Side-chain preferences of a nanobody against a DUF3568 family protein

The target was a DUF3568 family protein from Verrucomicrobiota, possibly a single domain of it.

Target sequence: MKNIRSTLLTSLSLASLAFGLSGCSTVALDESGDKSAVYQLNEFRMVLNTTAPVAFAATQKAFREYDLFETKSELNTYDGELYARSRTDDKVFVSVSEMNSKQTLLRIRWSTTGDKKNSRALYDLIERNLR

Starting nanobody, numbered sequentially rather than by an antibody scheme: QVQLQESGGGLVQPGGSLRLSCAASGFTGDIGYMGWFRQAPGKEREFVAASLVLAGYPNYADSVKGRFTISTDNAKNTVYLQMNSLNSGDTAVYYCAATERLNLDDLSPDEFDYWGQGTQVTVSS

Computed backbone of the complex, before any changes:
């Protein structure tokens, strides 16, 4: 078919891995469904078109915007981890790991049971801080 | 109104050291990058060093690596440039620059929206 630039993903980008045995789903990120993320094993995952230090900084800004209290963080050259608490004392974990020189994998985990809605909202803020 | 206030320039002997400071004020949100550019007479403004303020991730021009150190204090919106082993090629007006953007295409001057008035650094032999 025609060349698909940014992704094979038309509407449900990771549907192919969404149905491993354990609760995988895609999360539509826009009205058309052309942009989506993966939610699997209580973890929200998305590829960001940036480096780990930039994604890390965008996440710290998003924590403040979402009223999350950062408790620990560590940034290395190609990856980083951030920990925060919500007002309801849920633990929030974010990692950023470079996949290559232009792309970074973002992972968000909310508490022990997961929270797709809050993870999506945090992602939306992180992505907005990158624009 | 965003303002960048530089300090620390001056006259120094070859091999000497100077420390520049730049404090930012008037931002309504977080600063993304802060850094330093320099311009010698008759030359184009060139990148020296910059860092993400929140993450503290330094980037250097090749000509200053190992001699200059950039650091940030995100609580004070302040960037510092420690300049060691200065030589005559470092003589220039040094400009502080800032942008709210976190995702830059490169570290060229046109990626930075706010500029200080500059401070003169002179290395006399």

The target site centred on a helical stretch from Pro53 to Arg64, flanked by Thr50, Leu75, Thr77 and Leu130. All structures and outcomes here were computed, and none was tested by experiment.

At the start, binder Asp30 in CDR1 formed a salt bridge with target Arg64. In CDR2, Leu52 lay against target Pro53, Val54 and Ala57, and Tyr57 against target Pro53. In CDR3, Leu102 covered target Ala57 and Ala58, while Asn103 hydrogen-bonded to target Thr50 and touched Val54 and Leu130.

The first mutant combined p.Tyr33Ile and p.Tyr57Phe, and computed binding went up. Binder Tyr33 in CDR1 had only grazed target Val54, and isoleucine made no lasting contact. Binder Phe57 stayed on target Pro53, a nonpolar neighbour with no need for a hydroxyl. The backbone of binder Ala55 gained a hydrogen bond to target Gln60, while binder Asn103 lost target Thr50 and Leu130. Neither mutation could be credited alone, and both entered the working design.

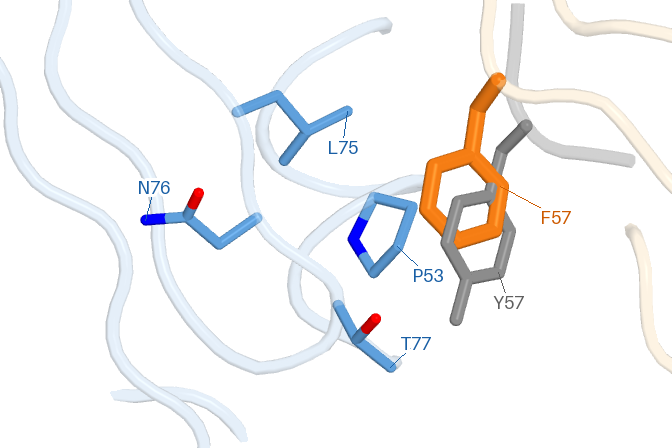
Binder p.Tyr57Phe near target Pro53, Leu75 and Thr77, with the old side chain gray, the new one orange and target residues blue. Throughout, dashed lines are the polar contacts of just the one model drawn; the text follows the consensus of the predictions, so the two can differ.

Adding p.Ala55Pro and p.Leu107Phe made the modelled interaction stronger. In CDR2, Ala55 had touched target Phe56 and bonded to Gln60. Proline gave up that bond but rested against target Phe56, Ala57 and Leu75, a nonpolar patch that plausibly suited its ring. Binder Asn103 regained target Thr50 and bonded to the Leu130 backbone. CDR3 position 107 had no stable contact before or after, though an indirect contribution remained possible. Both mutations were kept.

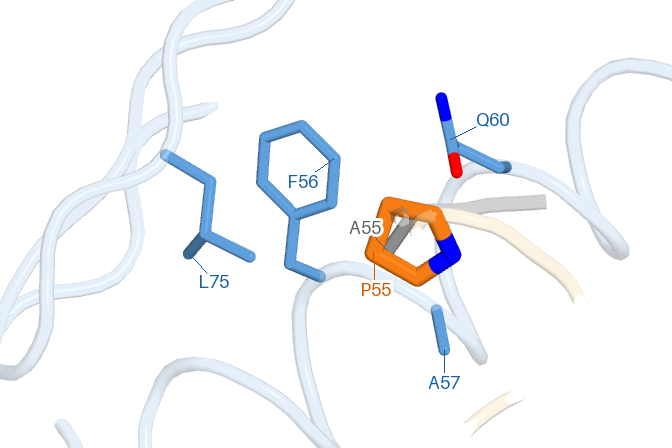
Binder p.Ala55Pro beside target Phe56, Ala57, Gln60 and Leu75.

The mutant with p.Asp30Thr and p.Leu52Asp was a far poorer predicted binder and was dropped. It could not be placed reliably on the target. Removing the charge that paired with target Arg64 and putting a charge against nonpolar Pro53 and Ala57 were both plausible causes.

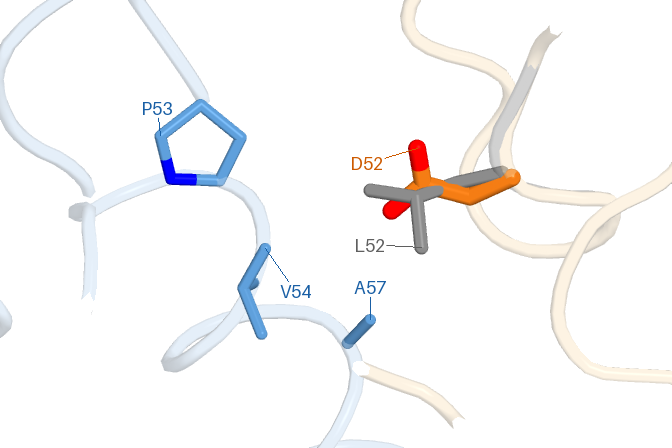
Binder p.Leu52Asp, laid onto the working design's pose, near target Pro53, Val54 and Ala57.

With p.Phe57Val, computed binding went down. Binder Phe57 had spanned target Pro53 and Thr77, whereas valine reached only Pro53, probably because it was too short. Phenylalanine stayed.

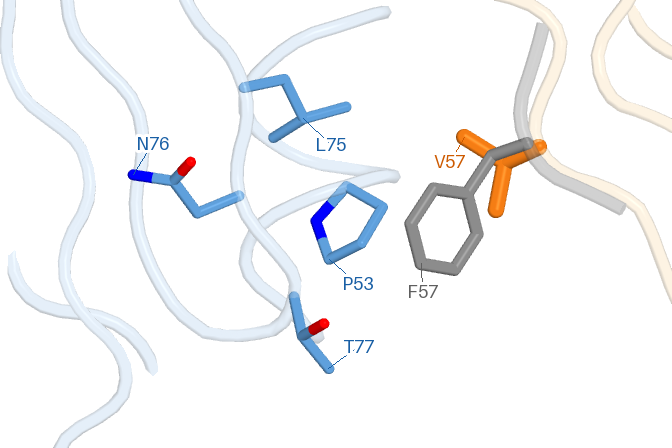
Binder p.Phe57Val near target Pro53, Leu75 and Thr77.

Together, p.Asp30Glu and p.Asn103Asp were expected to hurt, and neither was kept. Glutamate preserved the salt bridge to target Arg64. Binder Asp103 held target Thr50 and Val54 but lost Leu130, including the backbone hydrogen bond. Aspartate lacks the amide donor of asparagine, which could explain that loss.

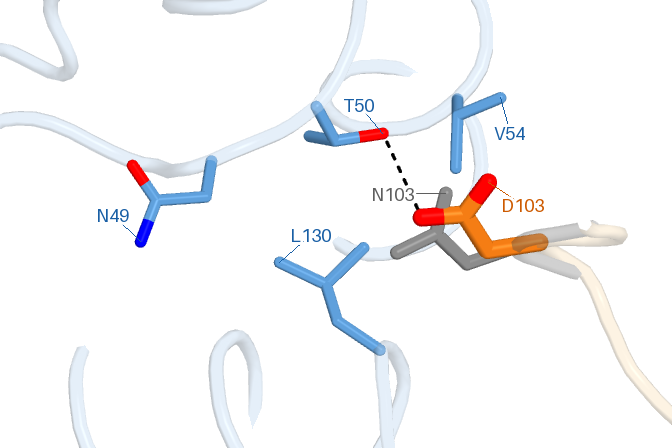
Binder p.Asn103Asp among target Thr50, Val54 and Leu130.

Pairing p.Leu54Ile with p.Asn103Ser made the modelled interaction much weaker, and the pair was set aside. No dependable binding geometry emerged. Binder Leu54 in CDR2 had only brushed target Ala57, Gln60 and Arg64, while serine may have been too short to bridge target Thr50 and Leu130.

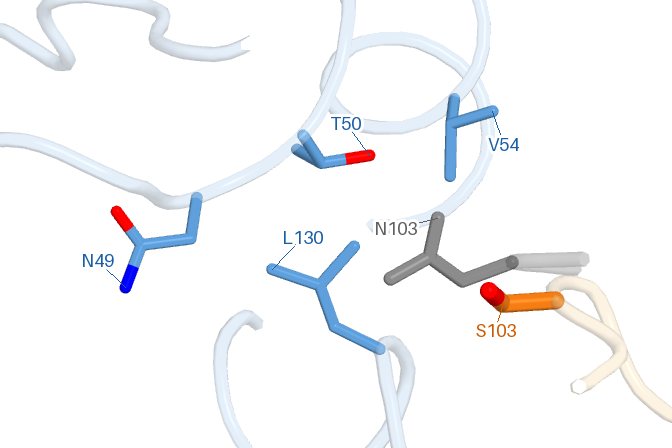
Binder p.Asn103Ser among target Thr50, Val54 and Leu130.

A mutant carrying p.Leu54His and p.Asn103Val was expected to be a weaker binder. Histidine gained a hydrogen bond to target Gln60. Valine still touched target Leu130, but its nonpolar side chain could not replace the hydrogen bonds of asparagine. Binder Phe57 also exchanged target Thr77 for Thr51 and Val54. The working design stayed as it was.

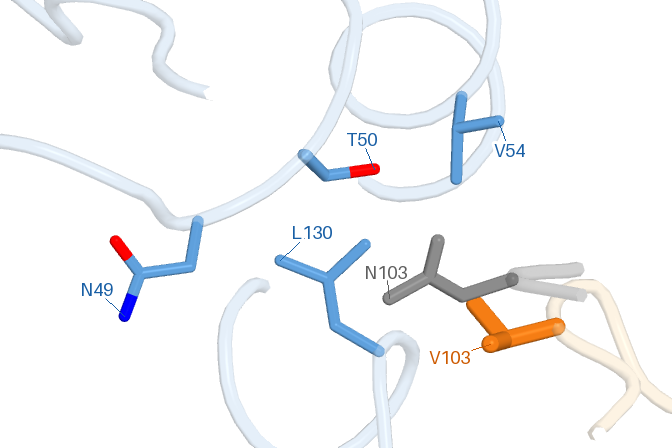
Binder p.Asn103Val near target Thr50, Val54 and Leu130.

With p.Phe57Asn and p.Asn103Asp, computed binding fell sharply, and both were discarded. The complex was too uncertain for its contacts to be read. The mutant had presumably given up both aromatic packing on target Pro53 and the donor for the Leu130 backbone.

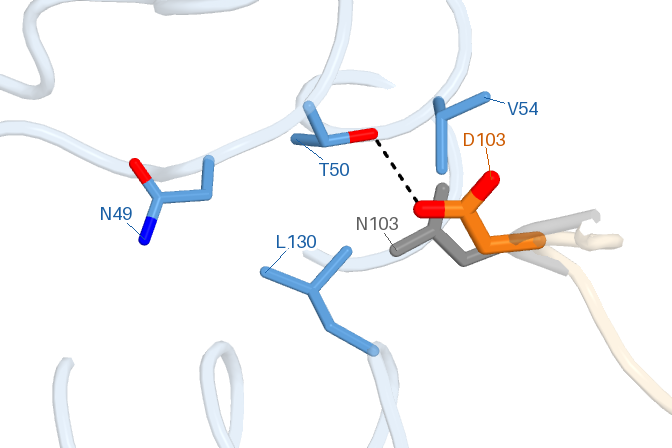
Binder p.Asn103Asp beside target Asn49, Thr50, Val54 and Leu130.

Combining p.Leu52Phe and p.Pro55Ala gave a poorer predicted binder, which was not retained. Binder Phe52 added target Val54 to the contacts leucine had made. Binder Ala55 recovered the backbone bond to target Gln60 but lost Leu75, which binder Phe57 picked up. The new contacts apparently did not offset losing the rigid proline, accommodating a bulkier residue 52, or both.

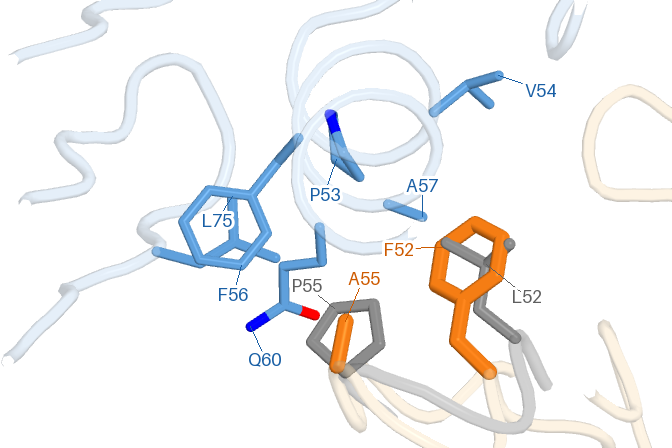
Binder p.Pro55Ala and p.Leu52Phe near target Pro53, Val54, Phe56, Ala57, Gln60 and Leu75.

On its own, p.Pro55Ser weakened the modelled interaction. Small, polar serine kept target Phe56 but lost Ala57 and Leu75, suggesting that coverage of this patch mattered. Proline remained.

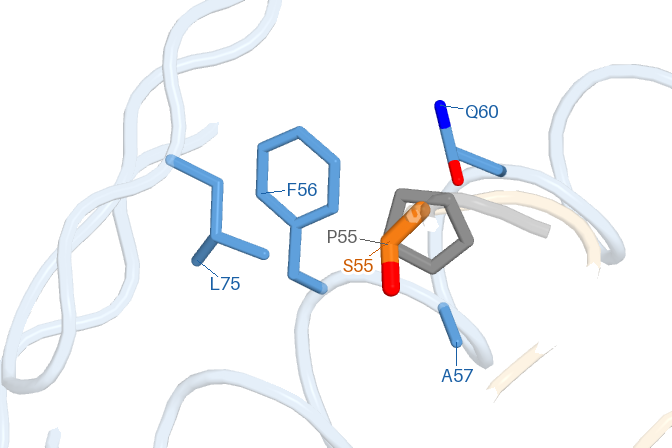
Binder p.Pro55Ser beside target Phe56, Ala57 and Leu75.

The mutation p.Phe57Gly was expected to hurt badly and was rejected. No trustworthy placement was found. Glycine left no side chain to meet target Pro53 or Thr77, which fitted a larger loss than valine had caused.

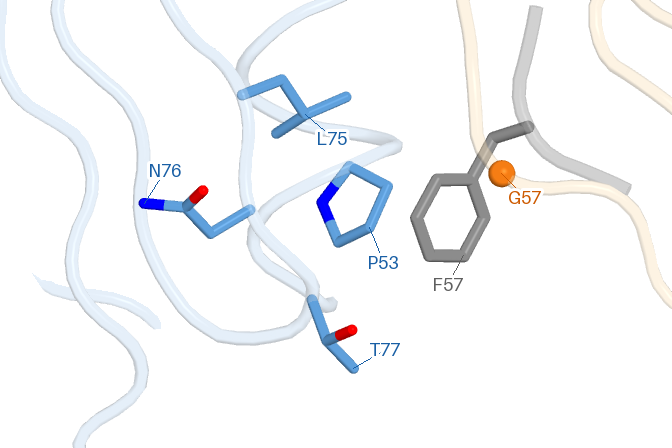
Binder p.Phe57Gly, laid onto the working design's pose, near target Pro53, Leu75 and Thr77.

After p.Asn103Gln, computed binding went down. Glutamine kept the hydrogen bonds to target Thr50 and the Leu130 backbone but no longer nestled against Leu130, and binder Phe57 lost target Thr77. The longer amide seemed to fit less well, so asparagine stayed.

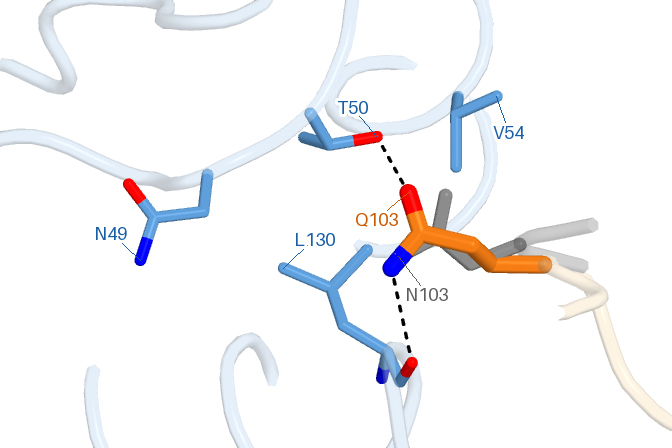
Binder p.Asn103Gln among target Thr50, Val54 and Leu130.

The mutant with p.Leu54Thr and p.Leu102Val was expected to be a much weaker binder and went no further. Binder Thr54 remained peripheral, and Val102 still met target Ala57 and Ala58. Elsewhere, binder Asn103 lost its bond to target Thr50, and binder Phe57 moved from target Thr77 to Val54. The interface may have shifted, but neither mutation could be singled out.

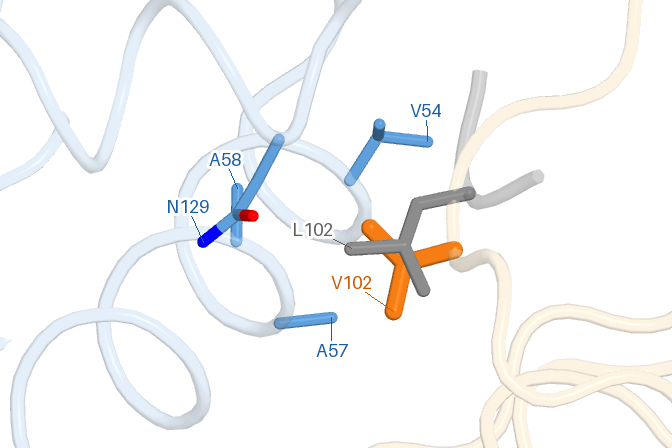
Binder p.Leu102Val near target Val54, Ala57, Ala58 and Asn129.

Alone, p.Asn103Asp made the modelled interaction far weaker and was not adopted. Aspartate again kept target Thr50 and Val54 while losing Leu130, supporting a need for a neutral hydrogen-bond donor. The contacts did not explain why the loss had been milder alongside p.Asp30Glu.

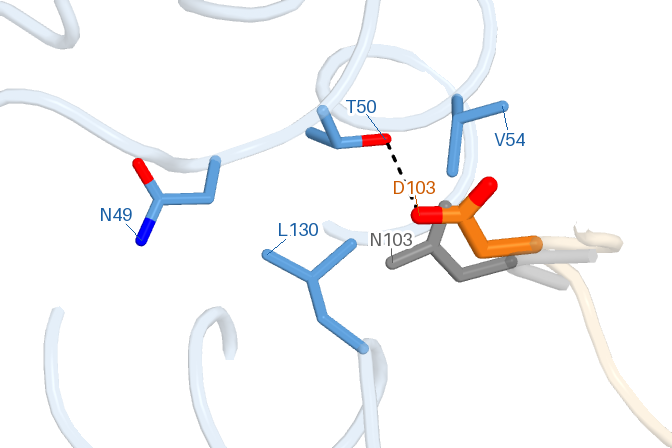
Binder p.Asn103Asp near target Thr50, Val54 and Leu130.

By itself, p.Leu54Ile gave a better predicted binder and joined the working design. Like leucine, isoleucine only skimmed target Ala57, Gln60 and Arg64, so the contacts left the gain unexplained. The result pointed to serine as the likely problem in the earlier pairing with p.Asn103Ser.

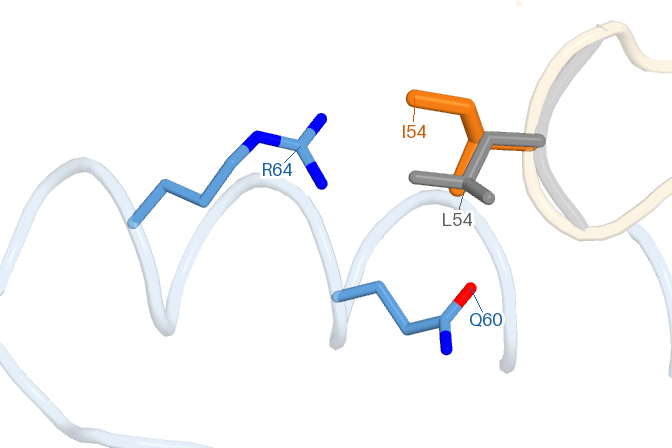
Binder p.Leu54Ile beside target Gln60 and Arg64.

The best design carried p.Tyr33Ile, p.Leu54Ile, p.Ala55Pro, p.Tyr57Phe and p.Leu107Phe. It was a far better predicted binder than the starting nanobody, and its interface was modelled with moderate confidence.

Final sequence: QVQLQESGGGLVQPGGSLRLSCAASGFTGDIGIMGWFRQAPGKEREFVAASLVIPGFPNYADSVKGRFTISTDNAKNTVYLQMNSLNSGDTAVYYCAATERLNLDDFSPDEFDYWGQGTQVTVSS

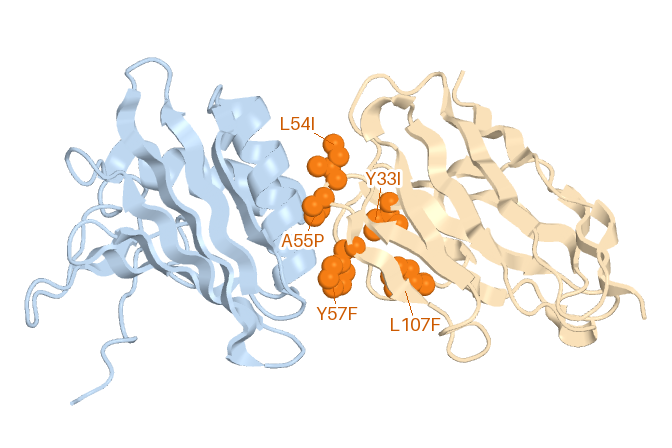
The whole final complex, with the target pale blue, the binder pale orange and side chains that differ from the start as orange spheres.

Overall, the predictions favored nonpolar coverage of the target helix with polar anchors beside it. Binder Pro55 suited target Phe56, Ala57 and Leu75, and aromatic Phe57 spanned target Pro53, Leu75 and Thr77. Binder Asn103 appeared to offer a neutral amide of suitable length for target Thr50 and the Leu130 backbone. An acidic binder residue 30 faced target Arg64, and binder Leu52 and Leu102 covered the helix, although none of these was changed alone. Isoleucine was preferred to leucine at peripheral binder position 54. The predictions disfavored shrinking binder Phe57, replacing Pro55 with a small flexible residue, and making position 103 acidic or longer.